# Reading an Interface: Worked Problems on a YozE SAM-like Domain

An arginine and a phenylalanine sit side by side in a loop of this target, offering a binder a positive charge and a greasy aromatic ring at almost the same spot. Around them lie another phenylalanine, two tyrosines and several leucines, so most of the site is nonpolar, with charge at its edges. The target is the YozE SAM-like domain-containing protein from Virgibacillus, and the binder is a 90-residue minibinder.

Nobody has made or tested any binder described here: the structures are computed models, and every effect on binding is a prediction.

Target sequence: MVIKNSATLSRDYFQSYFKLRMNTLGCSLDEARDQTYEKFFGENEERFGKATYVHFLEAYEEMSEEIDKR

Starting binder sequence: GEEELYYESYDDIKEEIRELLPDEIIAETYAELFEAILKAKDEEKREEYAGQLMGLIRDVVLEYFGDDDEKEELFARLFRKLKRLVKRSH

A model of the two together, with the target as the first chain:
Amino acid sequence: MVIKNSATLSRDYFQSYFKLRMNTLGCSLDEARDQTYEKFFGENEERFGKATYVHFLEAYEEMSEEIDKR
Amino acid sequence: GEEELYYESYDDIKEEIRELLPDEIIAETYAELFEAILKAKDEEKREEYAGQLMGLIRDVVLEYFGDDDEKEELFARLFRKLKRLVKRSH
Repeated sequence: MVIKNSATLSRDYFQSYFKLRMNTLGCSLDEARDQTYEKFFGENEERFGKATYVHFLEAYEEMSEEIDKR
Repeated sequence: GEEELYYESYDDIKEEIRELLPDEIIAETYAELFEAILKAKDEEKREEYAGQLMGLIRDVVLEYFGDDDEKEELFARLFRKLKRLVKRSH
């Protein structure tokens, strides 16, 4: 019955989600980021809590840096 | 025929995802990924991707609704259905 007011999705969650989209849909990291933003955050960045949006940004930045180092 | 059975299995999976997830948009996003997994060219990777998708679904459900035995049984059933569909393309 309890609704979790502090519920959040982790940085690892979004990294795994981006990788799965890239591997199965053939999209780029930037495309995965844009698609995720539109569906999860497009109308309200706090839809799943502020922390979740921050984790989404951190996941993109970490993966983008990894790709740039190659 | 086989096409009708295949199509019905997709619809059943989509509905089970919607029963587990409180957010229709996220449920639709996971259904999109399920369809992409079945169309993936690398058949050896399909089972791996199916496991990854189930992990993502589990994380969302546990985070928003907590964990209980009924949800664990529903996850197990969904995962078995997903794995059967992935393997039937042999």

The arginine and phenylalanine are target Arg47 and Phe48. In the starting model, binder Asp23, in a loop, forms a salt bridge with Arg47. Helix 2 of the binder runs from there across target Phe40, Lys39, Tyr17 and Leu25, using Ile25, Ile26, Thr29, Tyr30, Leu33 and Ala36. Helix 3 covers target Leu20, Tyr13 and the loop residues Ala7, Thr8 and Leu9, using Tyr49, Gln52, Leu53, Leu56, Val60, Glu63 and Tyr64.

Each variant below is built from the working design, meaning the best predicted so far, and replaces it only if its predicted binding is better. Try to answer each question before reading on.

## 1. T29S and A40R

Would T29S, in helix 2, combined with A40R, in the loop after it, be a gain or a loss for predicted binding to the target?

Result: A gain, by a plain margin in the predictions, and this variant becomes the working design. Thr29 touches target Tyr17 and Lys39; Ser29 instead touches Phe40. Ala40 has no lasting contact with the target, whereas the side chain of Arg40 hydrogen-bonds to the backbone of Asn23. A likely reason is that the long, polar arginine can reach a partner that alanine cannot. Nearby, Ile25 gains contacts with Phe40 and Arg47. The edits come together, so neither can claim the gain alone.

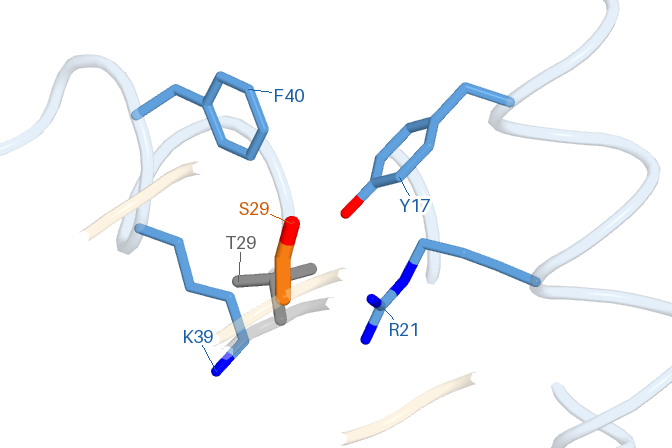
Close-up of T29S, with the old side chain in gray, the new one in orange and target residues Tyr17, Arg21, Lys39 and Phe40 in blue. In every panel, a dashed line is a polar contact in that particular model; the description keeps to bonds found in a majority of the models.

## 2. D23E and Y64H

Classify the variant carrying D23E, in the loop before helix 2, and Y64H, in helix 3: predicted to be affinity-enhancing, affinity-reducing, or neutral toward the target?

Result: Affinity-reducing, as predicted, so the working design stays as it is. Glu23 keeps the salt bridge with target Arg47 but loses Asp23's contact with Phe48. Tyr64 lies against Ala7 and Leu9 and shares a backbone-to-backbone hydrogen bond with Lys4; His64 gives these up and touches Phe48 instead. Histidine is smaller and more polar than tyrosine, which probably makes it a poorer partner for the nonpolar Ala7 and Leu9. Ile25 also loses its contacts with Phe40 and Arg47. How much each edit costs is not separable here.

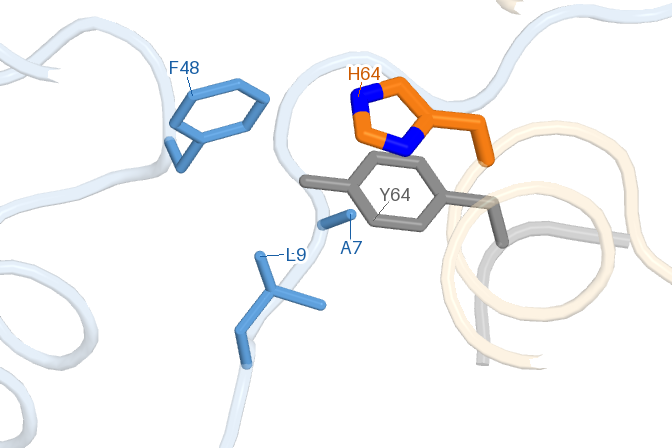
Close-up of Y64H, with target residues Ala7, Leu9 and Phe48.

## 3. I25Q and Y30M

Any predicted binding penalty from I25Q and Y30M, both in helix 2?

Result: None; the pair is a predicted bonus, and the working design now carries Gln25 and Met30. Ile25 touches target Lys39, Phe40 and Arg47; Gln25 keeps the last two. Tyr30 hydrogen-bonds to Tyr13 and rests on Tyr17; Met30 keeps only the Tyr17 contact. The contact list therefore shrinks while the prediction improves, and the contacts alone do not explain it. One inference is that a polar side chain at position 25 is more at home beside charged Arg47 than isoleucine is.

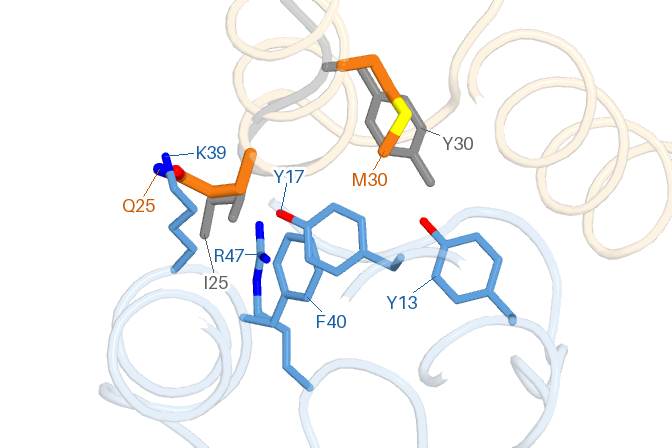
Close-up of I25Q and Y30M, with target residues Tyr13, Tyr17, Lys39, Phe40 and Arg47.

## 4. Q52D and F65W

Verdict on Q52D and F65W, both in helix 3, for predicted binding?

Result: Detrimental in the predictions, and the variant is set aside. Gln52 lies against target Leu20, and Asp52 still does. Position 65 has no lasting contact with the target as either phenylalanine or tryptophan. The contacts thus show no clear loss. A plausible reason is that aspartate brings a negative charge up to a nonpolar leucine, but an effect of the tryptophan cannot be excluded.

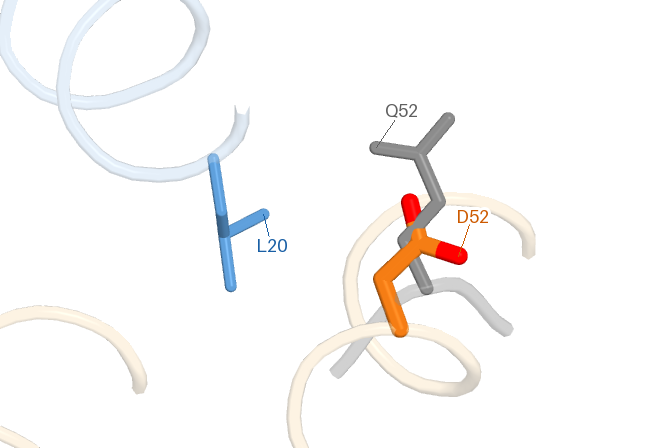
Close-up of Q52D, with target residue Leu20.

## 5. I26T and Y49H

Characterise the predicted effect on binding to the target of I26T, in helix 2, and Y49H, in helix 3.

Result: Unfavourable: predicted binding suffers badly, and the working design is unchanged. Ile26 sits against target Phe40 and Phe48; Thr26 loses both and touches Asn23. Tyr49 covers Leu20, Asn23 and Thr24, while His49 holds on to none of them. The whole binder also settles differently on the target, and Ala36, Leu56 and Tyr64 each lose a contact. Threonine is smaller and more polar than isoleucine, so it is probably a weak match for two phenylalanines. The damage cannot be divided between the two edits.

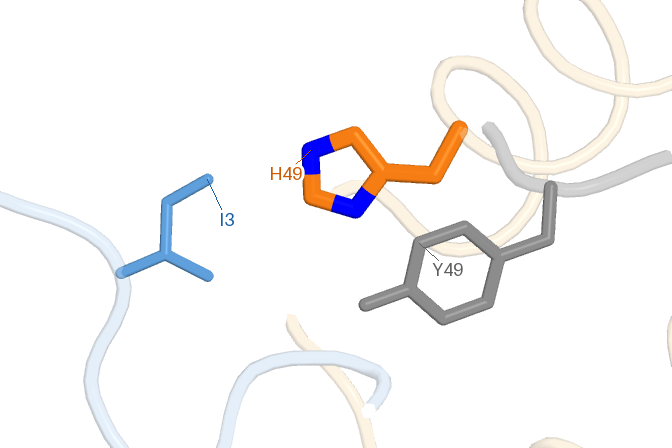
Close-up of Y49H, with the old binder laid onto the new pose and target residue Ile3 drawn.

## 6. Y64F and F79K

Would Y64F, in helix 3, with F79K, in helix 4, be a gain or a loss for predicted binding to the target?

Result: Neither one; the prediction barely moves, and the working design remains. Tyr64 touches target Ala7 and Leu9. Phe64 keeps these and adds Ile3, Thr8 and Phe48, while binder Phe65 picks up Met1. Position 79 is away from the target before and after. Phenylalanine is more nonpolar than tyrosine, which may explain its wider greasy contact, but the contacts do not show why that brings no predicted benefit.

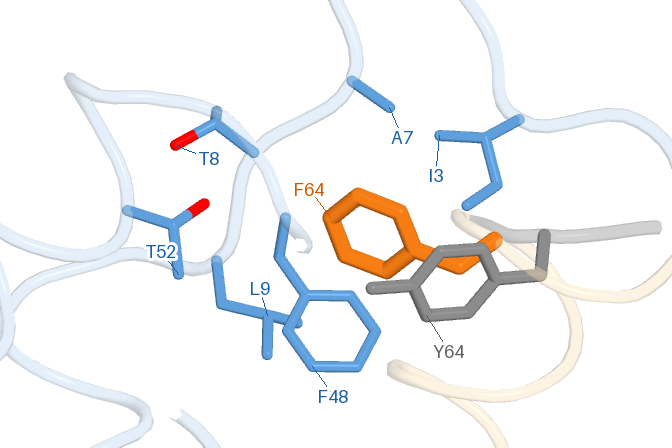
Close-up of Y64F, with the old binder laid onto the new pose and target residues Ile3, Ala7, Thr8, Leu9, Phe48 and Thr52.

## 7. I26V and F65M

Classify the variant with I26V, in helix 2, and F65M, in helix 3: predicted to be affinity-enhancing, affinity-reducing, or neutral toward the target?

Result: Neutral by prediction, so nothing is carried forward. Val26 keeps both of Ile26's contacts, target Phe40 and Phe48. Position 65 stays clear of the target with either side chain. Valine is slightly smaller than isoleucine but just as nonpolar, which is probably why the two phenylalanines accept it.

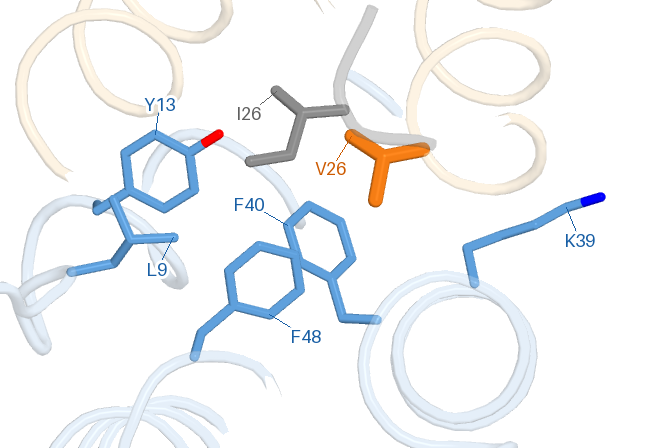
Close-up of I26V, with target residues Leu9, Tyr13, Lys39, Phe40 and Phe48.

## 8. L53W and Y64L

Any predicted binding penalty from L53W and Y64L, both in helix 3?

Result: None, and no bonus either; the working design stands. Trp53 rests on target Leu20, just as Leu53 does. Leu64 keeps Tyr64's contacts with Ala7 and Leu9, adds Thr8 and Phe48, and forms a backbone-to-backbone hydrogen bond with Lys4. Binder Pro22 and Phe65 reach Met1, and the backbone of Leu62 hydrogen-bonds to Lys4. Against these gains, Met30 loses Tyr17. The gains and the loss may offset each other, though the contacts do not settle it.

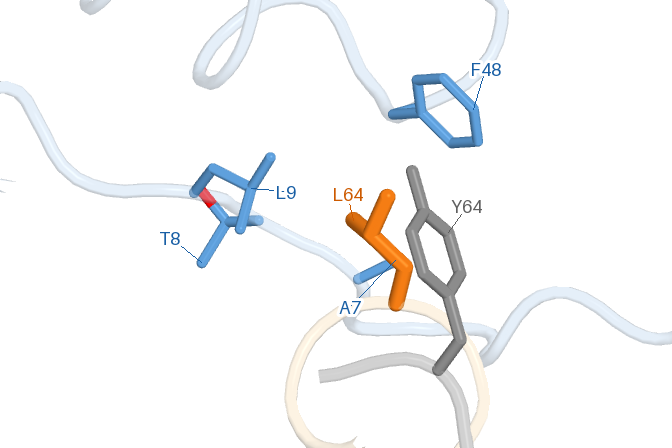
Close-up of Y64L, with the old binder laid onto the new pose and target residues Ala7, Thr8, Leu9 and Phe48.

## 9. E24V and L56F

Verdict on E24V, in helix 2, and L56F, in helix 3, for predicted binding?

Result: Detrimental, according to the predictions, and the working design keeps Glu24 and Leu56. Position 24 does not contact the target in either form. Leu56 sits among target Tyr13, Ser16, Tyr17 and Leu20; Phe56 keeps all four, and its backbone adds a hydrogen bond to Tyr13. Elsewhere, Leu53 loses Leu20, Tyr64 loses Ala7, and binder Asp23 comes near target Glu43, which is also negative. The larger ring may crowd a place that suits leucine, though E24V could share the blame.

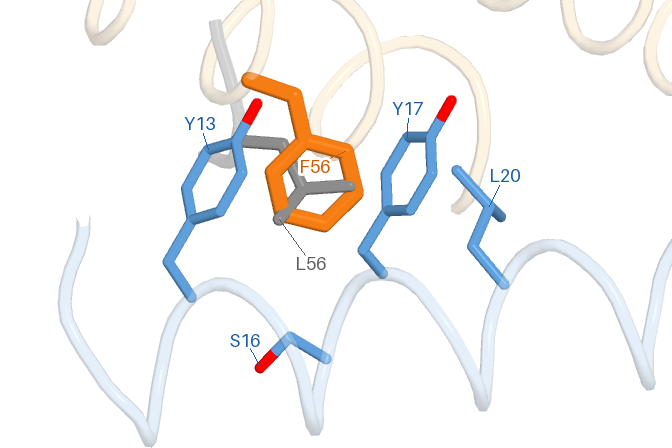
Close-up of L56F, with target residues Tyr13, Ser16, Tyr17 and Leu20.

## 10. Q52M and L56Y

Characterise the predicted effect of Q52M and L56Y, both in helix 3, on binding to the target.

Result: Unfavourable, and strongly so: predicted binding drops far below that of the working design, which is kept. Tyr56 holds all four of Leu56's target contacts, and its side chain adds hydrogen bonds to the side chain and backbone of Ser16; its own backbone bonds to Tyr13. Met52 has only marginal contact with Ser16 and Leu20. Ala36 loses Leu25, Leu53 loses Leu20 and Tyr64 loses Ala7, while Val60 and Glu63 gain contacts around Phe48. As with phenylalanine, tyrosine's bulk at position 56 may disturb its neighbours, and the extra hydrogen bonds evidently do not rescue the prediction. Q52M may contribute too.

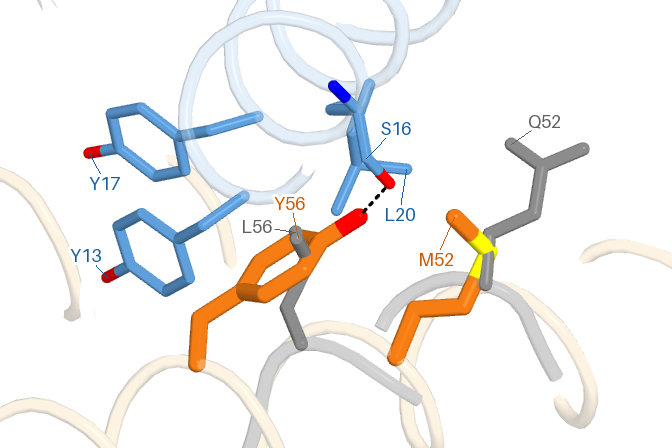
Close-up of L56Y and Q52M, with target residues Tyr13, Ser16, Tyr17 and Leu20.

## 11. D23W and V60E

Would D23W, in the loop before helix 2, with V60E, in helix 3, be a gain or a loss for predicted binding to the target?

Result: A loss in the predictions, and the working design is retained. Asp23 pairs with target Arg47 and touches Phe48; Trp23 keeps the Phe48 contact but not the salt bridge. Val60 lies against Tyr13, and Glu60 stays there while adding a hydrogen bond to it. The likeliest reason is the loss of the negative charge facing Arg47, although V60E is not cleared.

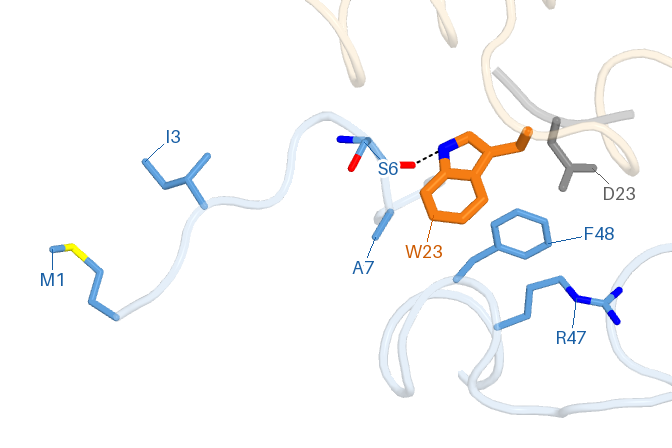
Close-up of D23W, with target residues Met1, Ile3, Ser6, Ala7, Arg47 and Phe48.

## 12. Y64H and F65W

Classify the variant with Y64H and F65W, neighbours in helix 3: predicted to be affinity-enhancing, affinity-reducing, or neutral toward the target?

Result: Affinity-reducing in the model's estimate, so both edits are dropped. Tyr64 touches target Ala7 and Leu9; His64 leaves them and only grazes Lys4. Position 65 makes no lasting contact either way. As in the earlier variant with Y64H, a smaller, more polar ring probably suits these nonpolar loop residues less well. F65W may also matter, since its other variant is predicted to bind worse too.

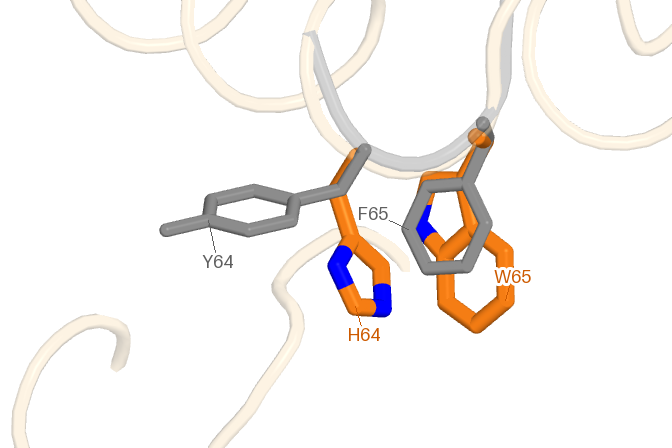
Close-up of Y64H and F65W, with the old binder laid onto the new pose and no target residue near enough to be drawn.

## 13. R40I and V60L

Any predicted binding penalty from R40I, in the loop after helix 2, and V60L, in helix 3?

Result: None, and no bonus either, so the working design keeps Arg40 and Val60. Ile40 cannot make Arg40's hydrogen bond to the backbone of target Asn23 and has only a faint contact with Thr24. Leu60 keeps Tyr13 and adds Leu9, while Tyr64 loses Ala7. The larger nonpolar side chain at 60 may make up for the lost hydrogen bond, but the pair does not prove it.

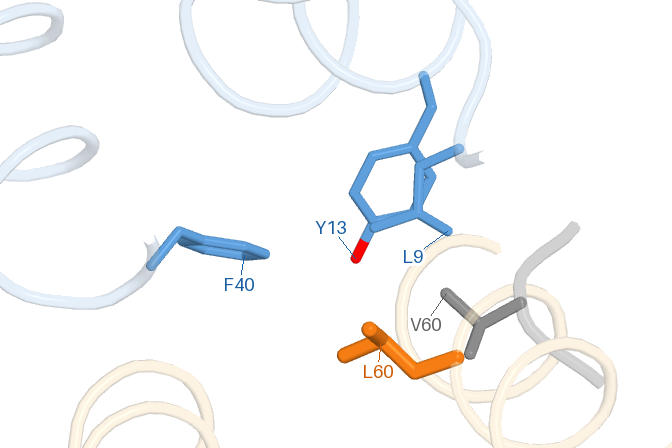
Close-up of V60L, with target residues Leu9, Tyr13 and Phe40.

## 14. E24R and A36S

Verdict on E24R and A36S, both in helix 2, for predicted binding?

Result: Detrimental, on the predictions, and neither edit is kept. Ala36 touches target Thr24 and Leu25; Ser36 keeps only Thr24. Position 24 is out of contact with the target whether it is glutamate or arginine. Serine's polar hydroxyl is probably less welcome beside nonpolar Leu25, but the charge reversal at position 24 may also play a part.

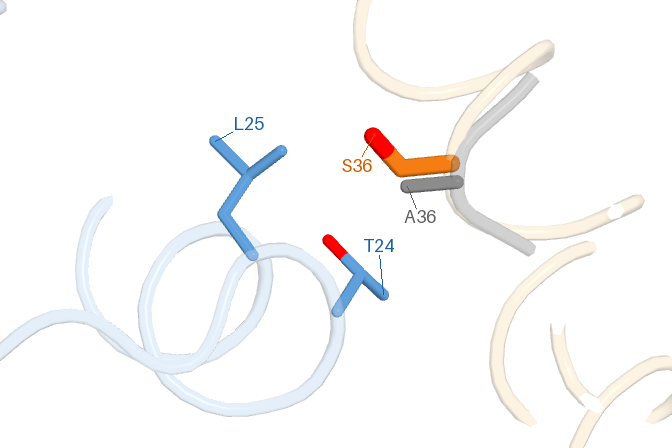
Close-up of A36S, with target residues Thr24 and Leu25.

## 15. V60A and E63D

Characterise the predicted effect of V60A and E63D, both in helix 3, on binding to the target.

Result: Neutral: predicted binding is essentially unaltered, and the working design stays put. Val60 rests on target Tyr13, while Ala60 has only slight contact with Tyr13 and Leu9. Asp63 keeps Glu63's contacts with Ala7 and Thr8 and its side-chain hydrogen bond to the backbone of Thr8, and it adds a salt bridge with Lys4. That new charge pair may balance the weaker contact from the smaller alanine.

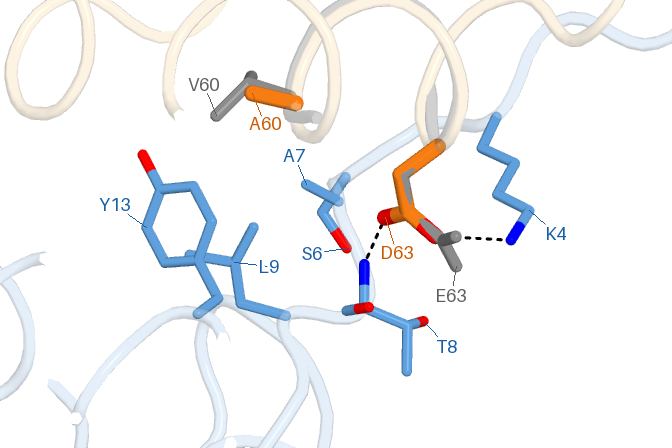
Close-up of E63D and V60A, with target residues Lys4, Ser6, Ala7, Thr8, Leu9 and Tyr13.

## 16. Q25T and I26L

Would Q25T and I26L, adjacent in helix 2, be a gain or a loss for predicted binding to the target?

Result: A gain, plainly, in the predictions, and Thr25 and Leu26 enter the working design. Gln25 touches target Phe40 and Arg47; Thr25 touches Phe40 and Lys39 and hydrogen-bonds to Arg47. Leu26 keeps Ile26's place against Phe40 and Phe48. Met30 moves from Tyr17 to Tyr13, and Leu33 loses Leu25. The new hydrogen bond to Arg47 is a reasonable explanation, but I26L arrives with it and may share the credit.

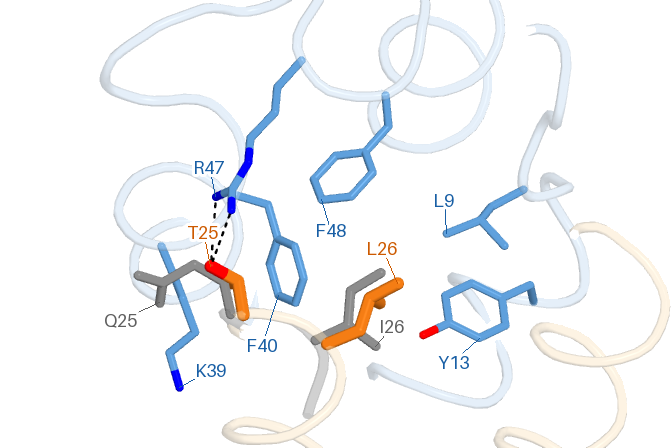
Close-up of I26L and Q25T, with target residues Leu9, Tyr13, Lys39, Phe40, Arg47 and Phe48.

## 17. V60L and Y64F

Classify the variant with V60L and Y64F, both in helix 3: predicted to be affinity-enhancing, affinity-reducing, or neutral toward the target?

Result: Affinity-reducing, the predictions say, and the working design holds. Leu60 trades target Tyr13 for Phe40, and Phe64 trades Ala7 and Leu9 for Phe48. Across the interface, Thr25 loses its contact with Phe40 and its hydrogen bond to Arg47, and Asp23 swaps Phe48 for Arg47. Ser29 gains a hydrogen bond to Tyr17. The lost polar link to Arg47 probably hurts, though which edit brings it about is unclear.

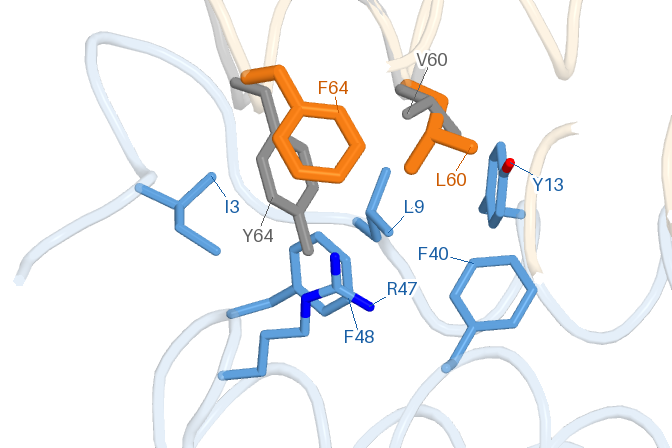
Close-up of Y64F and V60L, with the old binder laid onto the new pose and target residues Ile3, Leu9, Tyr13, Phe40, Arg47 and Phe48.

## 18. V60L and L82I

Any predicted binding penalty from V60L, in helix 3, and L82I, in helix 4?

Result: Yes, a predicted penalty, and the working design is left alone. Leu60 keeps Val60's contact with target Tyr13 and adds Leu9. Position 82 does not contact the target before or after. Thr25 again loses its hydrogen bond to Arg47, Met30 shifts from Tyr13 back to Tyr17, and Tyr64 loses Leu9. The loss at Arg47 is again a likely contributor, and L82I cannot be ruled out.

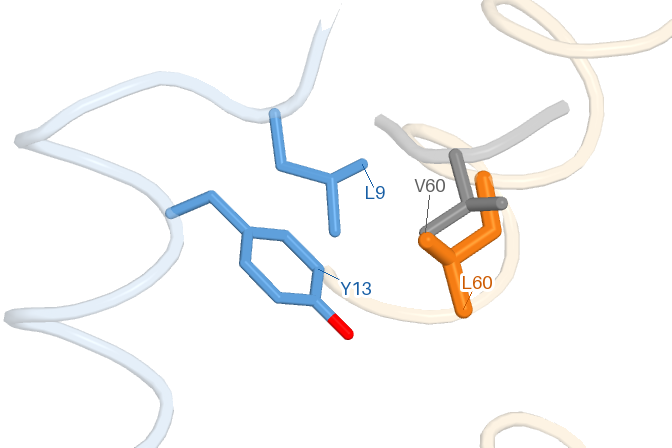
Close-up of V60L, with target residues Leu9 and Tyr13.

## The final design

The best design overall is the one reached with Q25T and I26L. It differs from the start by I25T, I26L, T29S, Y30M and A40R, and its predicted binding is far better than the starting design's. The model is confident of its interface.

Final binder sequence: GEEELYYESYDDIKEEIRELLPDETLAESMAELFEAILKRKDEEKREEYAGQLMGLIRDVVLEYFGDDDEKEELFARLFRKLKRLVKRSH

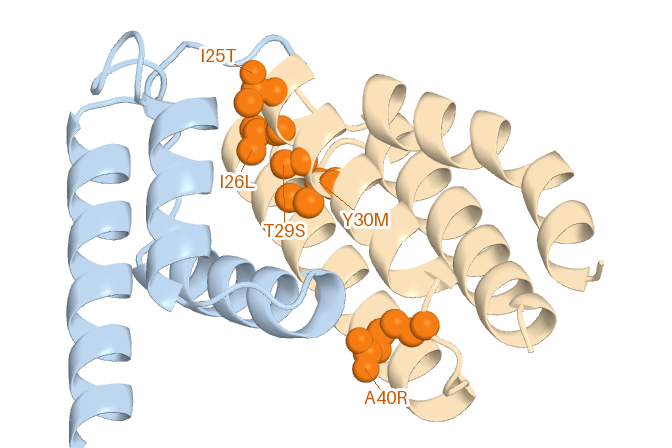
The whole final complex, with the target in pale blue, the binder in pale orange and the side chains that differ from the start as orange spheres.

## What this target wants from a binder

The predictions favor a nonpolar helix face bordered by a few well-placed polar groups. Opposite target Arg47, they favor aspartate at binder position 23: glutamate and tryptophan both appear in weaker variants, each with a second edit. Position 25, also near Arg47, appears to suit a small polar side chain such as threonine. Position 26 needs a nonpolar one against Phe40 and Phe48; leucine is in the best design, valine is tolerated, and threonine appears in a variant that fares far worse.

Along target Tyr13, Tyr17 and Leu20, leucine at position 56 looks best, since both aromatic replacements come with losses. Alanine at 36 suits Thr24 and Leu25 better than serine seems to. Tyr49 covers Leu20, Asn23 and Thr24, and its one replacement, histidine, appears in a far weaker variant. Glutamine at 52 is safer than aspartate or methionine. Arginine at 40 offers a useful hydrogen bond to Asn23, though its loss can apparently be offset.

Near Ala7 and Leu9, position 64 favors tyrosine, with phenylalanine or leucine sometimes tolerated and histidine best avoided. Valine at 60 is a sound choice, because leucine never brings a predicted gain there. At 63, an acidic side chain serves well beside Thr8. Since nearly all these edits were paired, each lesson is a lean rather than a proof. The broadest one is that adding contacts does not by itself improve the prediction: what the predictions favor is nonpolar side chains of the right size on the greasy surface, and polar or negative groups kept for Arg47 and the edges.